The target is the anaerobic ribonucleoside-triphosphate reductase-activating protein from Straboviridae, or possibly one domain of it. The binding site is made mostly of loops, with some neighboring strand residues, and the binder is a helical minibinder of 94 residues.

Target sequence: MNFDRIYNMDVVNGKGIRVVLFVTGCNHKCDGCYNKSTWNPRNGKPYTEETENELIRLLSNPHVDGLTLTGGDPFYRTNHPVLLKLLQRVRNELPGKNVWVWTGYTLEALQSDTERCKLLPFIDVLIDGKYEKIYRLRNRFAVRTISD

Starting binder: ESLVEKVKRVSLKELEELLEEYKRTKDKESAELIEKLYKKMSEEEIKELFILLAKGTYDQEKQREFMNAMRKKGFSENEQYLFARILKELFVDN

Predicted structure:
């Protein structure tokens, strides 16, 4: 997986103060996407263990409310397996931090995908691509309904 | 005329008056941060601060440039997070 950038202390990409990871790689090529430079999965920098450790360090600060995944598409084929491991680590080490995800995939498509659906239990808010709907996924009822 | 063009034309003394008014509307901790920003930042940086604090003029790249300048001038990480919260409060009314 590659990434374009990491923002700390972000105020525009979700509720509260965010750490934002902008991944590269996207199939959707949506009109009006301001992250066109992130569509090529080979653009950006290598995501390494060192990158993940830095994300965890930034997220651990008491002022940070959570993690936002955006850029290209977090559910792109080279991204979601790596991001699953990141989200598992965030849940295990930082259980109070929320997770917001922007994607071009629809919630229906993600629920039907045997691999991508594995991320959904770790996501609190999903902004999907079909209708630009906001889904509150991580509460006791929404998580169980979505994880089918 | 844009707010950015208006701010660019004002003198440092006029900026001081505007910052004093803005400071009066904030809690003690935020007012202390605004006072420290005024005393330590350059005239150009204070103009950028005023633009960032003005409703509807937020620019994410400008925020990052300003916060980098804060770090270089010895503002603590906690002071940087307080600044981020001040900016976030401006977006609550959106």
């Amino acid at each position: 997986m590659n990434f374009d950038r990491i923002y700390n202390m972000d105020v525009v990409n979700g509720k509260g103060i965010r750490v934002v990871l902008f991944v590269t790689g996207c199939n959707h090529k949506c009109d009006g996407c301001y992250n066109k430079s992130t569509w090529n999965p080979r653009n950006g920098k290598p995501y390494t263990e060192e990158t993940e450790n830095e994300l965890i360090r930034l997220l651990s600060n008491p002022h940070v409310d959570g993690l936002t995944l955006t850029g290209g598409d977090p559910f792109y084929r080279t991204n979601h397996p790596v991001l699953l491991k990141l989200l598992q680590r965030v849940r295990n080490e930082l259980p109070g931090k929320n997770v917001w995800v922007w994607t071009g995939y629809t919630l229906e498509a993600l629920q039907s995908d045997t691999e991508r659906c594995k991320l959904l239990p770790f996501i609190d808010v999903l902004i999907d691509g079909k209708y630009e709907k906001i889904y509150r996924l991580r509460n006791r009822f929404a998580v169980r309904t979505i994880s089918d | 005329e844009s707010l950015v063009e208006k701010v660019k034309r004002v003198s440092l003394k006029e900026l001081e008056e505007l910052l004093e008014e803005y400071k009066r509307t904030k809690d003690k901790e935020s007012a202390e941060l605004i006072e420290k920003l005024y005393k330590k930042m350059s005239e150009e940086e204070i103009k950028e601060l005023f633009i960032l604090l003005a409703k509807g003029t937020y620019d994410q790249e400008k925020q990052r440039e300003f916060m980098n300048a804060m770090r270089k001038k010895g503002f603590s990480e906690n002071e940087q997070y307080l600044f981020a919260r001040i900016l976030k409060e401006l977006f609550v009314d959106n």

The site spans target Ile6 to Ile17 and a separate loop bearing Asn61, His63, Val64 and Asp65. The binder initially meets it with helices 4, 5 and 6. All structures and outcomes here come from computation, and none is measured. Each design is compared with the parent sequence, meaning the best one so far. Mutations are always in the binder.

## Design 1

Would Glu77Phe, Gln80Tyr and Tyr81Gly be worth keeping for binding?

Prediction: No, binding declines sharply, and no reliable complex is modelled. In the parent, helix 6 places Tyr81 against target Met9, Ile17, Asn61, His63 and Val64, with a hydrogen bond to Asn8. Glycine removes that side chain and tends to destabilize helices, making it the likeliest cause. However, Gln80 also rests on target Met9 and Glu77 grazes it, so the new aromatic rings could contribute.

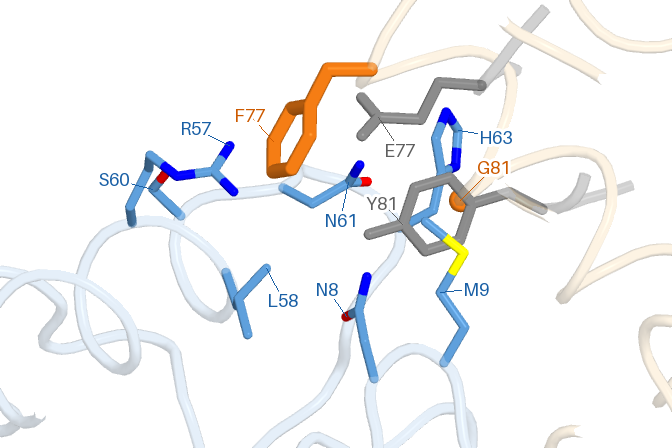
Tyr81Gly and Glu77Phe near target Asn8, Met9, Asn61 and His63, with old side chains gray, new ones orange and target residues blue. Throughout, dashed lines are the polar contacts of just the one model drawn; the text goes by what most predictions agree on, which may be fewer bonds.

## Design 2

Does binding survive Gln60Val and Glu77Arg intact?

Prediction: No, it weakens. Gln60 in helix 5 lies against target Tyr7 and hydrogen-bonds to Asp10. Valine touches Tyr7 and Arg5, but its nonpolar side chain cannot supply that bond, which may explain the decline. Arg77 finds no lasting contact, although its charge reversal could also matter.

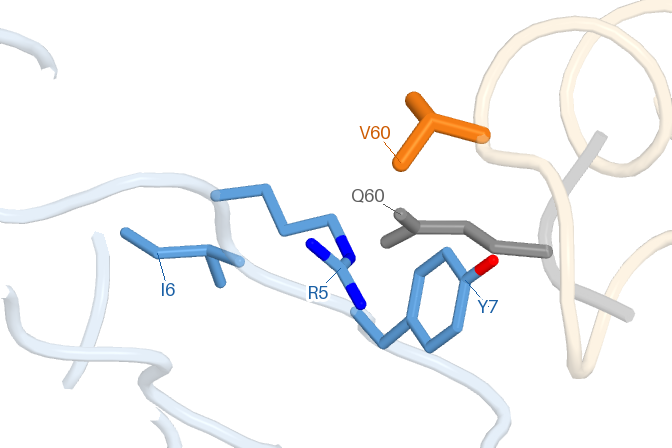
Gln60Val beside target Arg5, Ile6 and Tyr7.

## Design 3

Do Thr57Gln and Gln63Leu help or harm binding?

Prediction: They help greatly. Thr57 in helix 4 has no steady contact, whereas the longer glutamine reaches target Val11, packing against it and hydrogen-bonding to its backbone. In helix 5, Leu63 trades glutamine's bond to the target Met9 backbone for hydrophobic packing on that residue, while binder Met67 loses its contact there. Both changes plausibly suit this nonpolar patch with an accessible backbone, though their shares cannot be separated. This design becomes the parent.

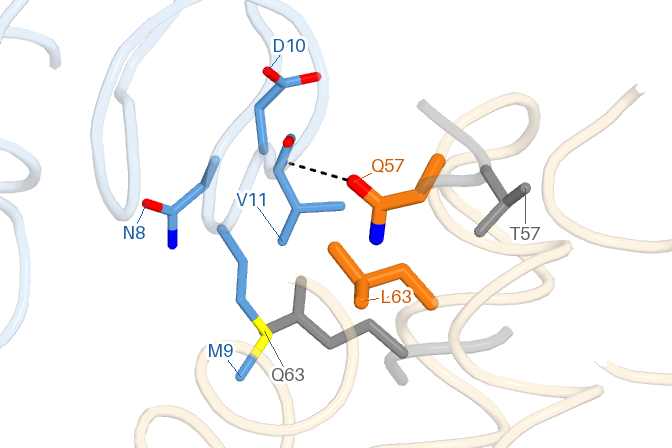
Thr57Gln and Gln63Leu along target Asn8, Met9, Asp10 and Val11.

## Design 4

Are Leu3Arg, Leu63Phe and Glu77Lys a good or bad idea for binding?

Prediction: A bad idea; binding drops steeply, with no dependable pose. Leu3 in helix 1 only brushes target Val11 and Val12, a nonpolar setting that may disfavor arginine. Phenylalanine may fit poorly where Leu63 meets target Met9, and Lys77 reverses a charge near target Asn61. Any of these could be responsible.

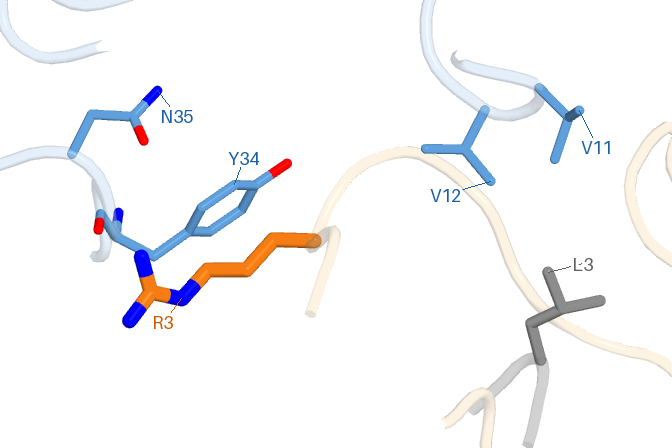
Leu3Arg near target Val11, Val12, Tyr34 and Asn35.

## Design 5

Do Gln57Asp and Asn78Leu improve the fit to the target?

Prediction: No, binding is much worse, and the binder cannot be placed with confidence. Aspartate is shorter than Gln57, lacks its hydrogen-bond donor and brings negative charge near target Asp10, so it probably cannot hold the Val11 backbone. Leu78 also replaces a polar helix 6 residue that rests against target His63.

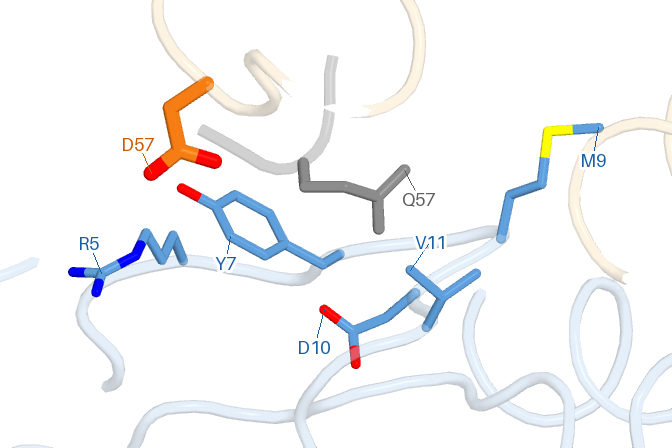
Gln57Asp near target Tyr7, Met9, Asp10 and Val11.

## Design 6

Would a variant with Gln57Asp and Tyr58Trp bind better or worse than the parent sequence?

Prediction: Far worse. Asp57 loses glutamine's hold on target Val11. Next to it, Tyr58 only skims target Tyr7, while tryptophan packs against Val11 and Val12. But the binder shifts, and its Leu63 and Ala84 leave target Met9. A second setback with Asp57 casts suspicion on it, although it is never tested alone.

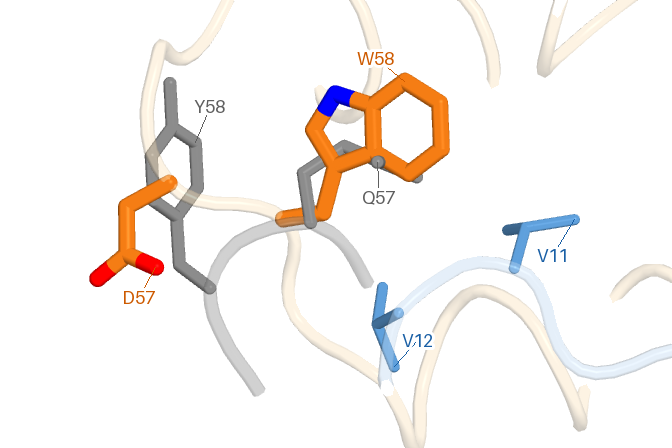
Gln57Asp and Tyr58Trp beside target Val11 and Val12.

## Design 7

If Leu3Ile and Leu87Tyr were adopted, would binding benefit?

Prediction: No, it declines heavily. Ile3 loses leucine's faint contact with the target valines. In helix 6, Tyr87 packs against target Val11, which Leu87 scarcely reaches. The pose moves, however, taking binder Gln57 off Val11 and Leu63 off Met9. The larger ring may gain its contact by displacing more useful ones.

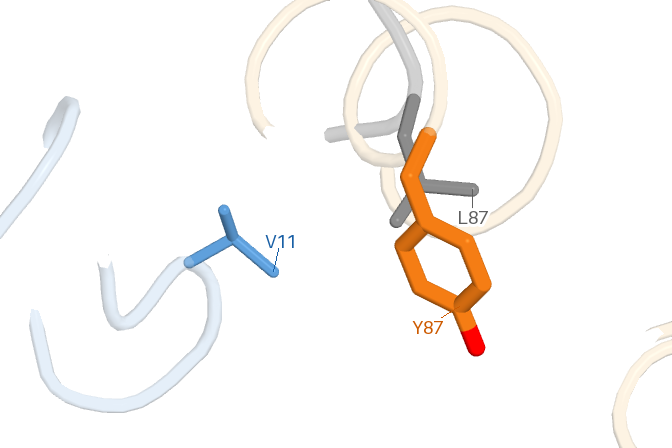
Leu87Tyr beside target Val11.

## Design 8

Does binding hold up under Asn78Thr and Tyr81His?

Prediction: No, it weakens greatly. Thr78 keeps asparagine's contact with target His63. His81 packs on target Met9 and bonds to its backbone, but gives up tyrosine's contacts with Asn8, Ile17, Asn61, His63 and Val64. Binder Leu63 and Ala84 also leave Met9. The smaller, more polar ring seems unable to bridge the two parts of the site.

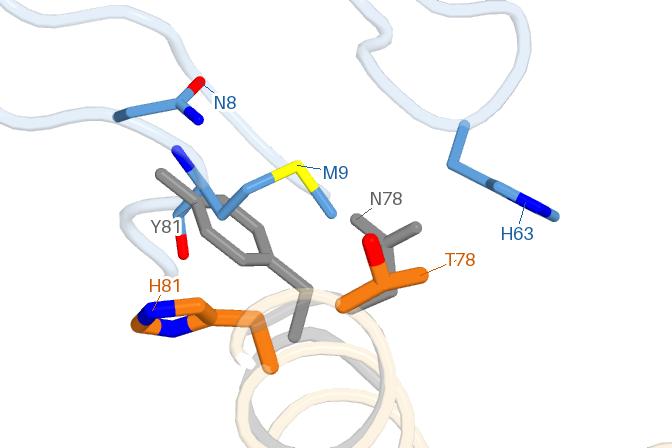
Tyr81His and Asn78Thr with target Asn8, Met9 and His63.

## Design 9

Put plainly, do Tyr58Phe and Ala84Tyr help or harm binding?

Prediction: They harm it severely, leaving no credible pose. Ala84 in helix 6 sits against target Met9 with only a methyl group, so tyrosine may well crowd the interface. Phe58 removes a hydroxyl from a residue that hardly meets target Tyr7, a milder change whose effect remains unresolved.

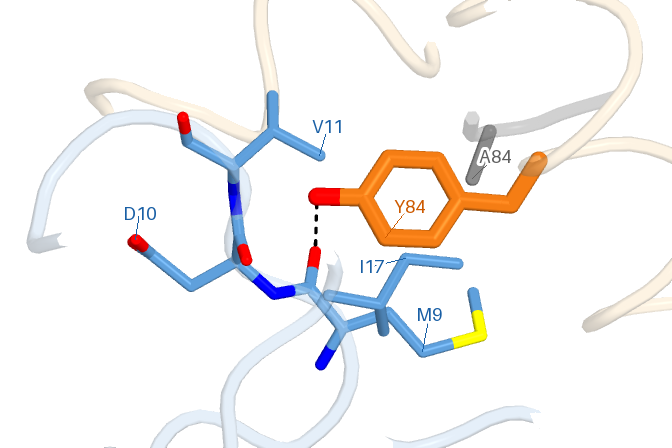
Ala84Tyr among target Met9, Asp10, Val11 and Ile17.

## Design 10

Arg24Lys, Asn78Asp and Lys88Tyr: good or bad for binding?

Prediction: Good; affinity rises. In helix 6, Tyr88 keeps lysine's packing on target Val11, Lys15 and Gly16, and bonds to the backbone of Gly16 instead of Val11 and Gly14. A flat, neutral ring may suit this glycine-rich loop and avoid repulsion from Lys15. Asp78 adds a hydrogen bond to target His63, while position 24 in helix 2 has no steady contact either way. Credit cannot be divided, and all three mutations enter the parent sequence.

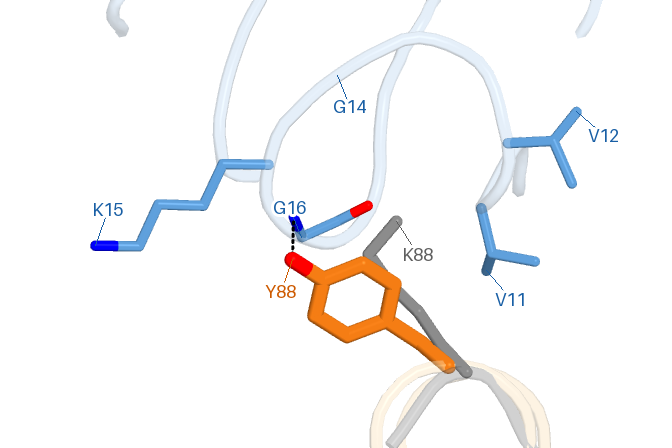
Lys88Tyr against target Val11, Gly14, Lys15 and Gly16.

## Design 11

Do Leu63Phe and Arg85Lys make the interface more complementary?

Prediction: No, binding worsens considerably. Arg85 in helix 6 packs on target Ile17, bonds to the His63 backbone and forms a salt bridge with Asp65. Lysine keeps the charge but merely grazes Ile17, suggesting that arginine's reach and broad guanidinium group matter. Phe63, like leucine in this parent, touches target Met9 only lightly, but may contribute as the pose shifts and binder Gln57 loses its backbone bonds.

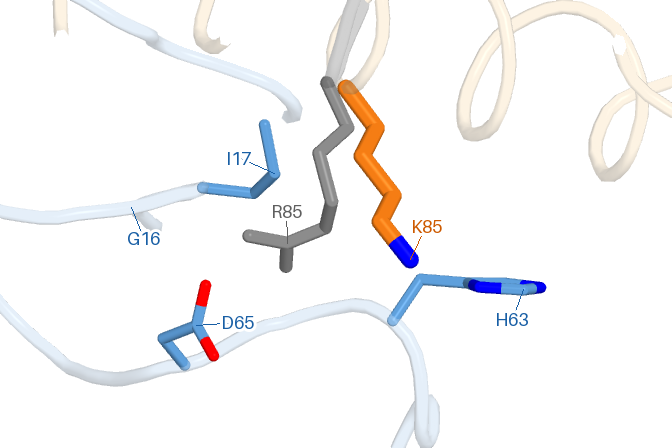
Arg85Lys near target Gly16, Ile17, His63 and Asp65.

## Design 12

Before ordering a variant with Leu3Pro and Ala84Ser, should one expect stronger or weaker binding?

Prediction: Much weaker, with no trustworthy complex. Serine puts a hydroxyl where Ala84 makes nonpolar contact with target Met9. Proline may disturb the start of helix 1, where Leu3 skims target Val11 and Val12. Together with design 9, this hints that position 84 prefers something both small and nonpolar.

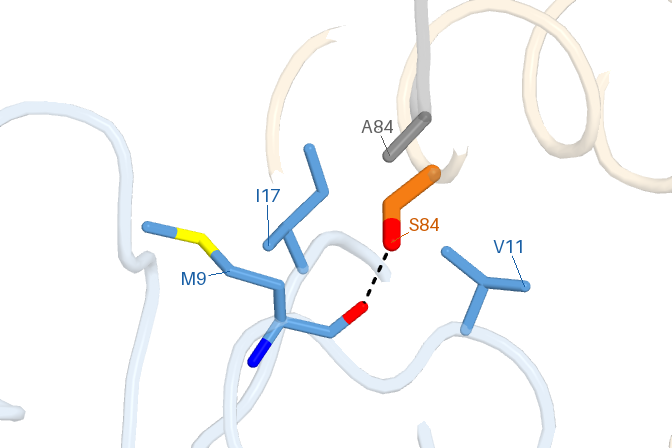
Ala84Ser near target Met9, Val11 and Ile17.

## Design 13

Are Asp78Lys, Tyr81Ile and Val92Asp worth adopting for binding?

Prediction: No, binding falls sharply, and no convincing pose emerges. All three lie in helix 6. Isoleucine lacks Tyr81's broad ring and cannot form its bond to target Asn8. Lys78 reverses the charge beside target His63, and Asp92 puts a charge where valine brushes target Val11. The result fits a need for tyrosine at 81 without isolating it.

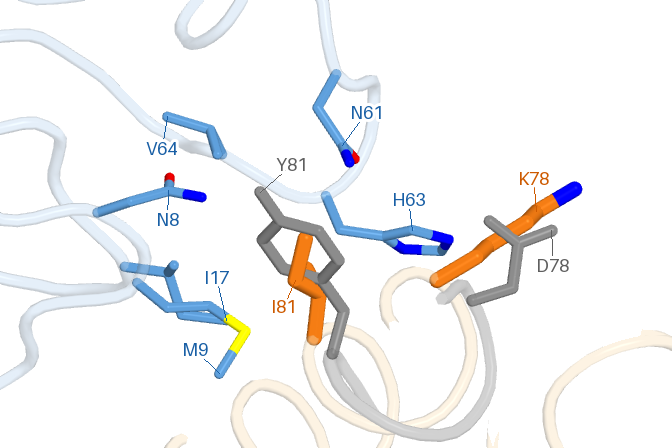
Tyr81Ile and Asp78Lys near target Asn8, Met9, Ile17 and His63.

## Design 14

Does binding come through Leu3Met and Phe66Leu intact?

Prediction: No, it weakens drastically, and the binder's placement becomes uncertain. Leu3 has only glancing contact with target Val11 and Val12, as does Phe66 in helix 5 with target Met9. Such marginal contacts do not explain the loss. Altered packing within the binder is one possibility.

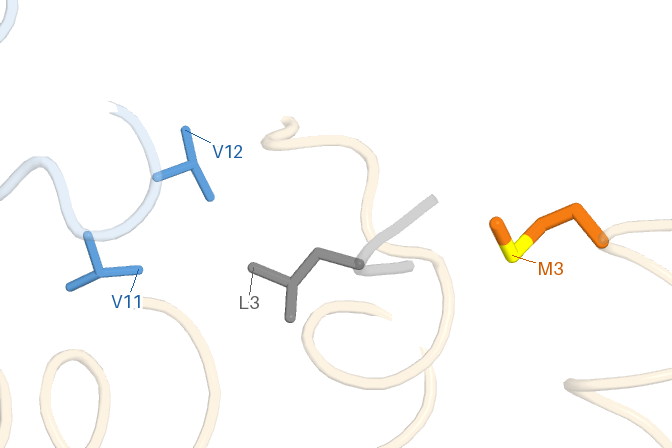
Leu3Met near target Val11 and Val12.

## Design 15

Is binding helped or harmed by Gln57Ala, Gln60Pro and Tyr88Arg?

Prediction: It is harmed badly. In this parent, Gln57 bonds to the backbone of target Met9 and Val11 and packs along Asp10 to Val12; alanine retains only the Val12 contact. Pro60 still touches target Tyr7 and adds Arg5, but loses glutamine's bond to the Ile6 backbone. Arg88 preserves tyrosine's packing and adds backbone bonds to target Val11 and Gly14, so the losses at 57 and 60 look the likelier causes.

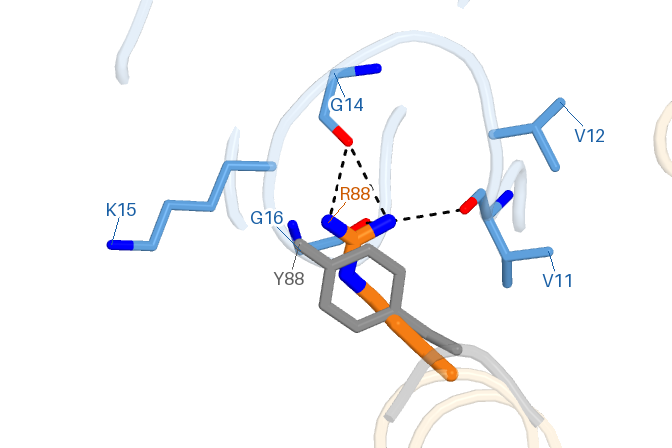
Tyr88Arg against target Val11, Gly14, Lys15 and Gly16.

## Design 16

Are Val10Met and Leu52Lys a good or bad move for binding?

Prediction: A good move; affinity rises. Neither position 10, in a binder loop, nor position 52, in helix 4, has steady contact with the target before or after. The contacts therefore do not explain the gain, which might reflect an indirect effect on the binder's shape. Both mutations are kept.

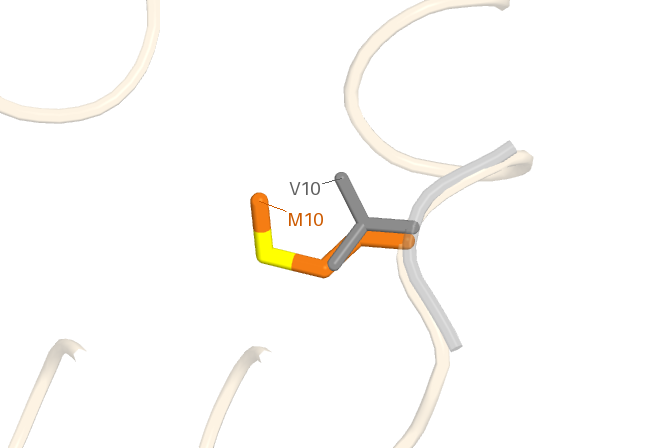
Val10Met, with no target residue close enough to be drawn.

## The final binder and what the target wants

Design 16 is the best overall, with a confidently modelled interface and far better predicted binding than the start. It carries Val10Met, Arg24Lys, Leu52Lys, Thr57Gln, Gln63Leu, Asn78Asp and Lys88Tyr.

Final binder: ESLVEKVKRMSLKELEELLEEYKKTKDKESAELIEKLYKKMSEEEIKELFIKLAKGQYDQEKLREFMNAMRKKGFSEDEQYLFARILYELFVDN

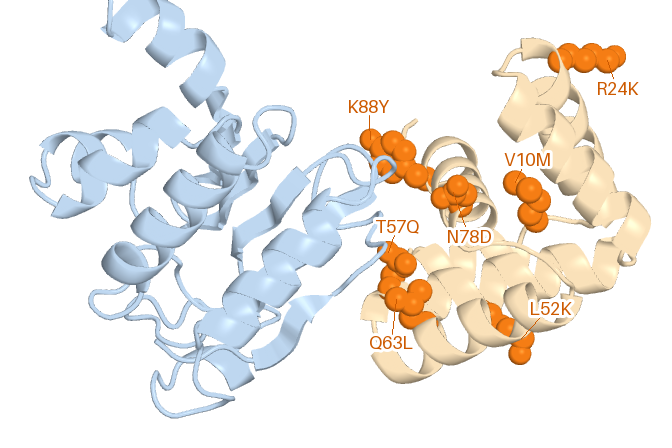
The whole final complex, with the target pale blue, the binder pale orange and side chains that differ from the start shown as orange spheres.

The predictions favor a binder that surrounds target Met9 with nonpolar side chains and hydrogen-bonds to the nearby backbone. Binder Leu63, Met67, Tyr81 and a small Ala84 provide that packing. Position 57 appears to need glutamine's length and hydrogen-bond donor to reach the Met9 and Val11 backbone, while Gln60 covers target Tyr7.

In helix 6, the predictions favor tyrosine at 81 to span target Asn8 and the His63 loop, arginine at 85 to pair with Asp65, and tyrosine at 88 to lie along Lys15 and Gly16. Asp78 is less certain: in the final model it is binder Leu82 that joins Tyr81 and Arg85 at target His63.

They disfavor shorter side chains at 57, replacing Tyr81 or Arg85, valine or proline at 60, extra bulk at 63, 84 or 87, and a polar residue at 84. Every design that alters Leu3 also fares poorly despite its marginal contact. Because mutations always come in groups, each of these preferences is an inference.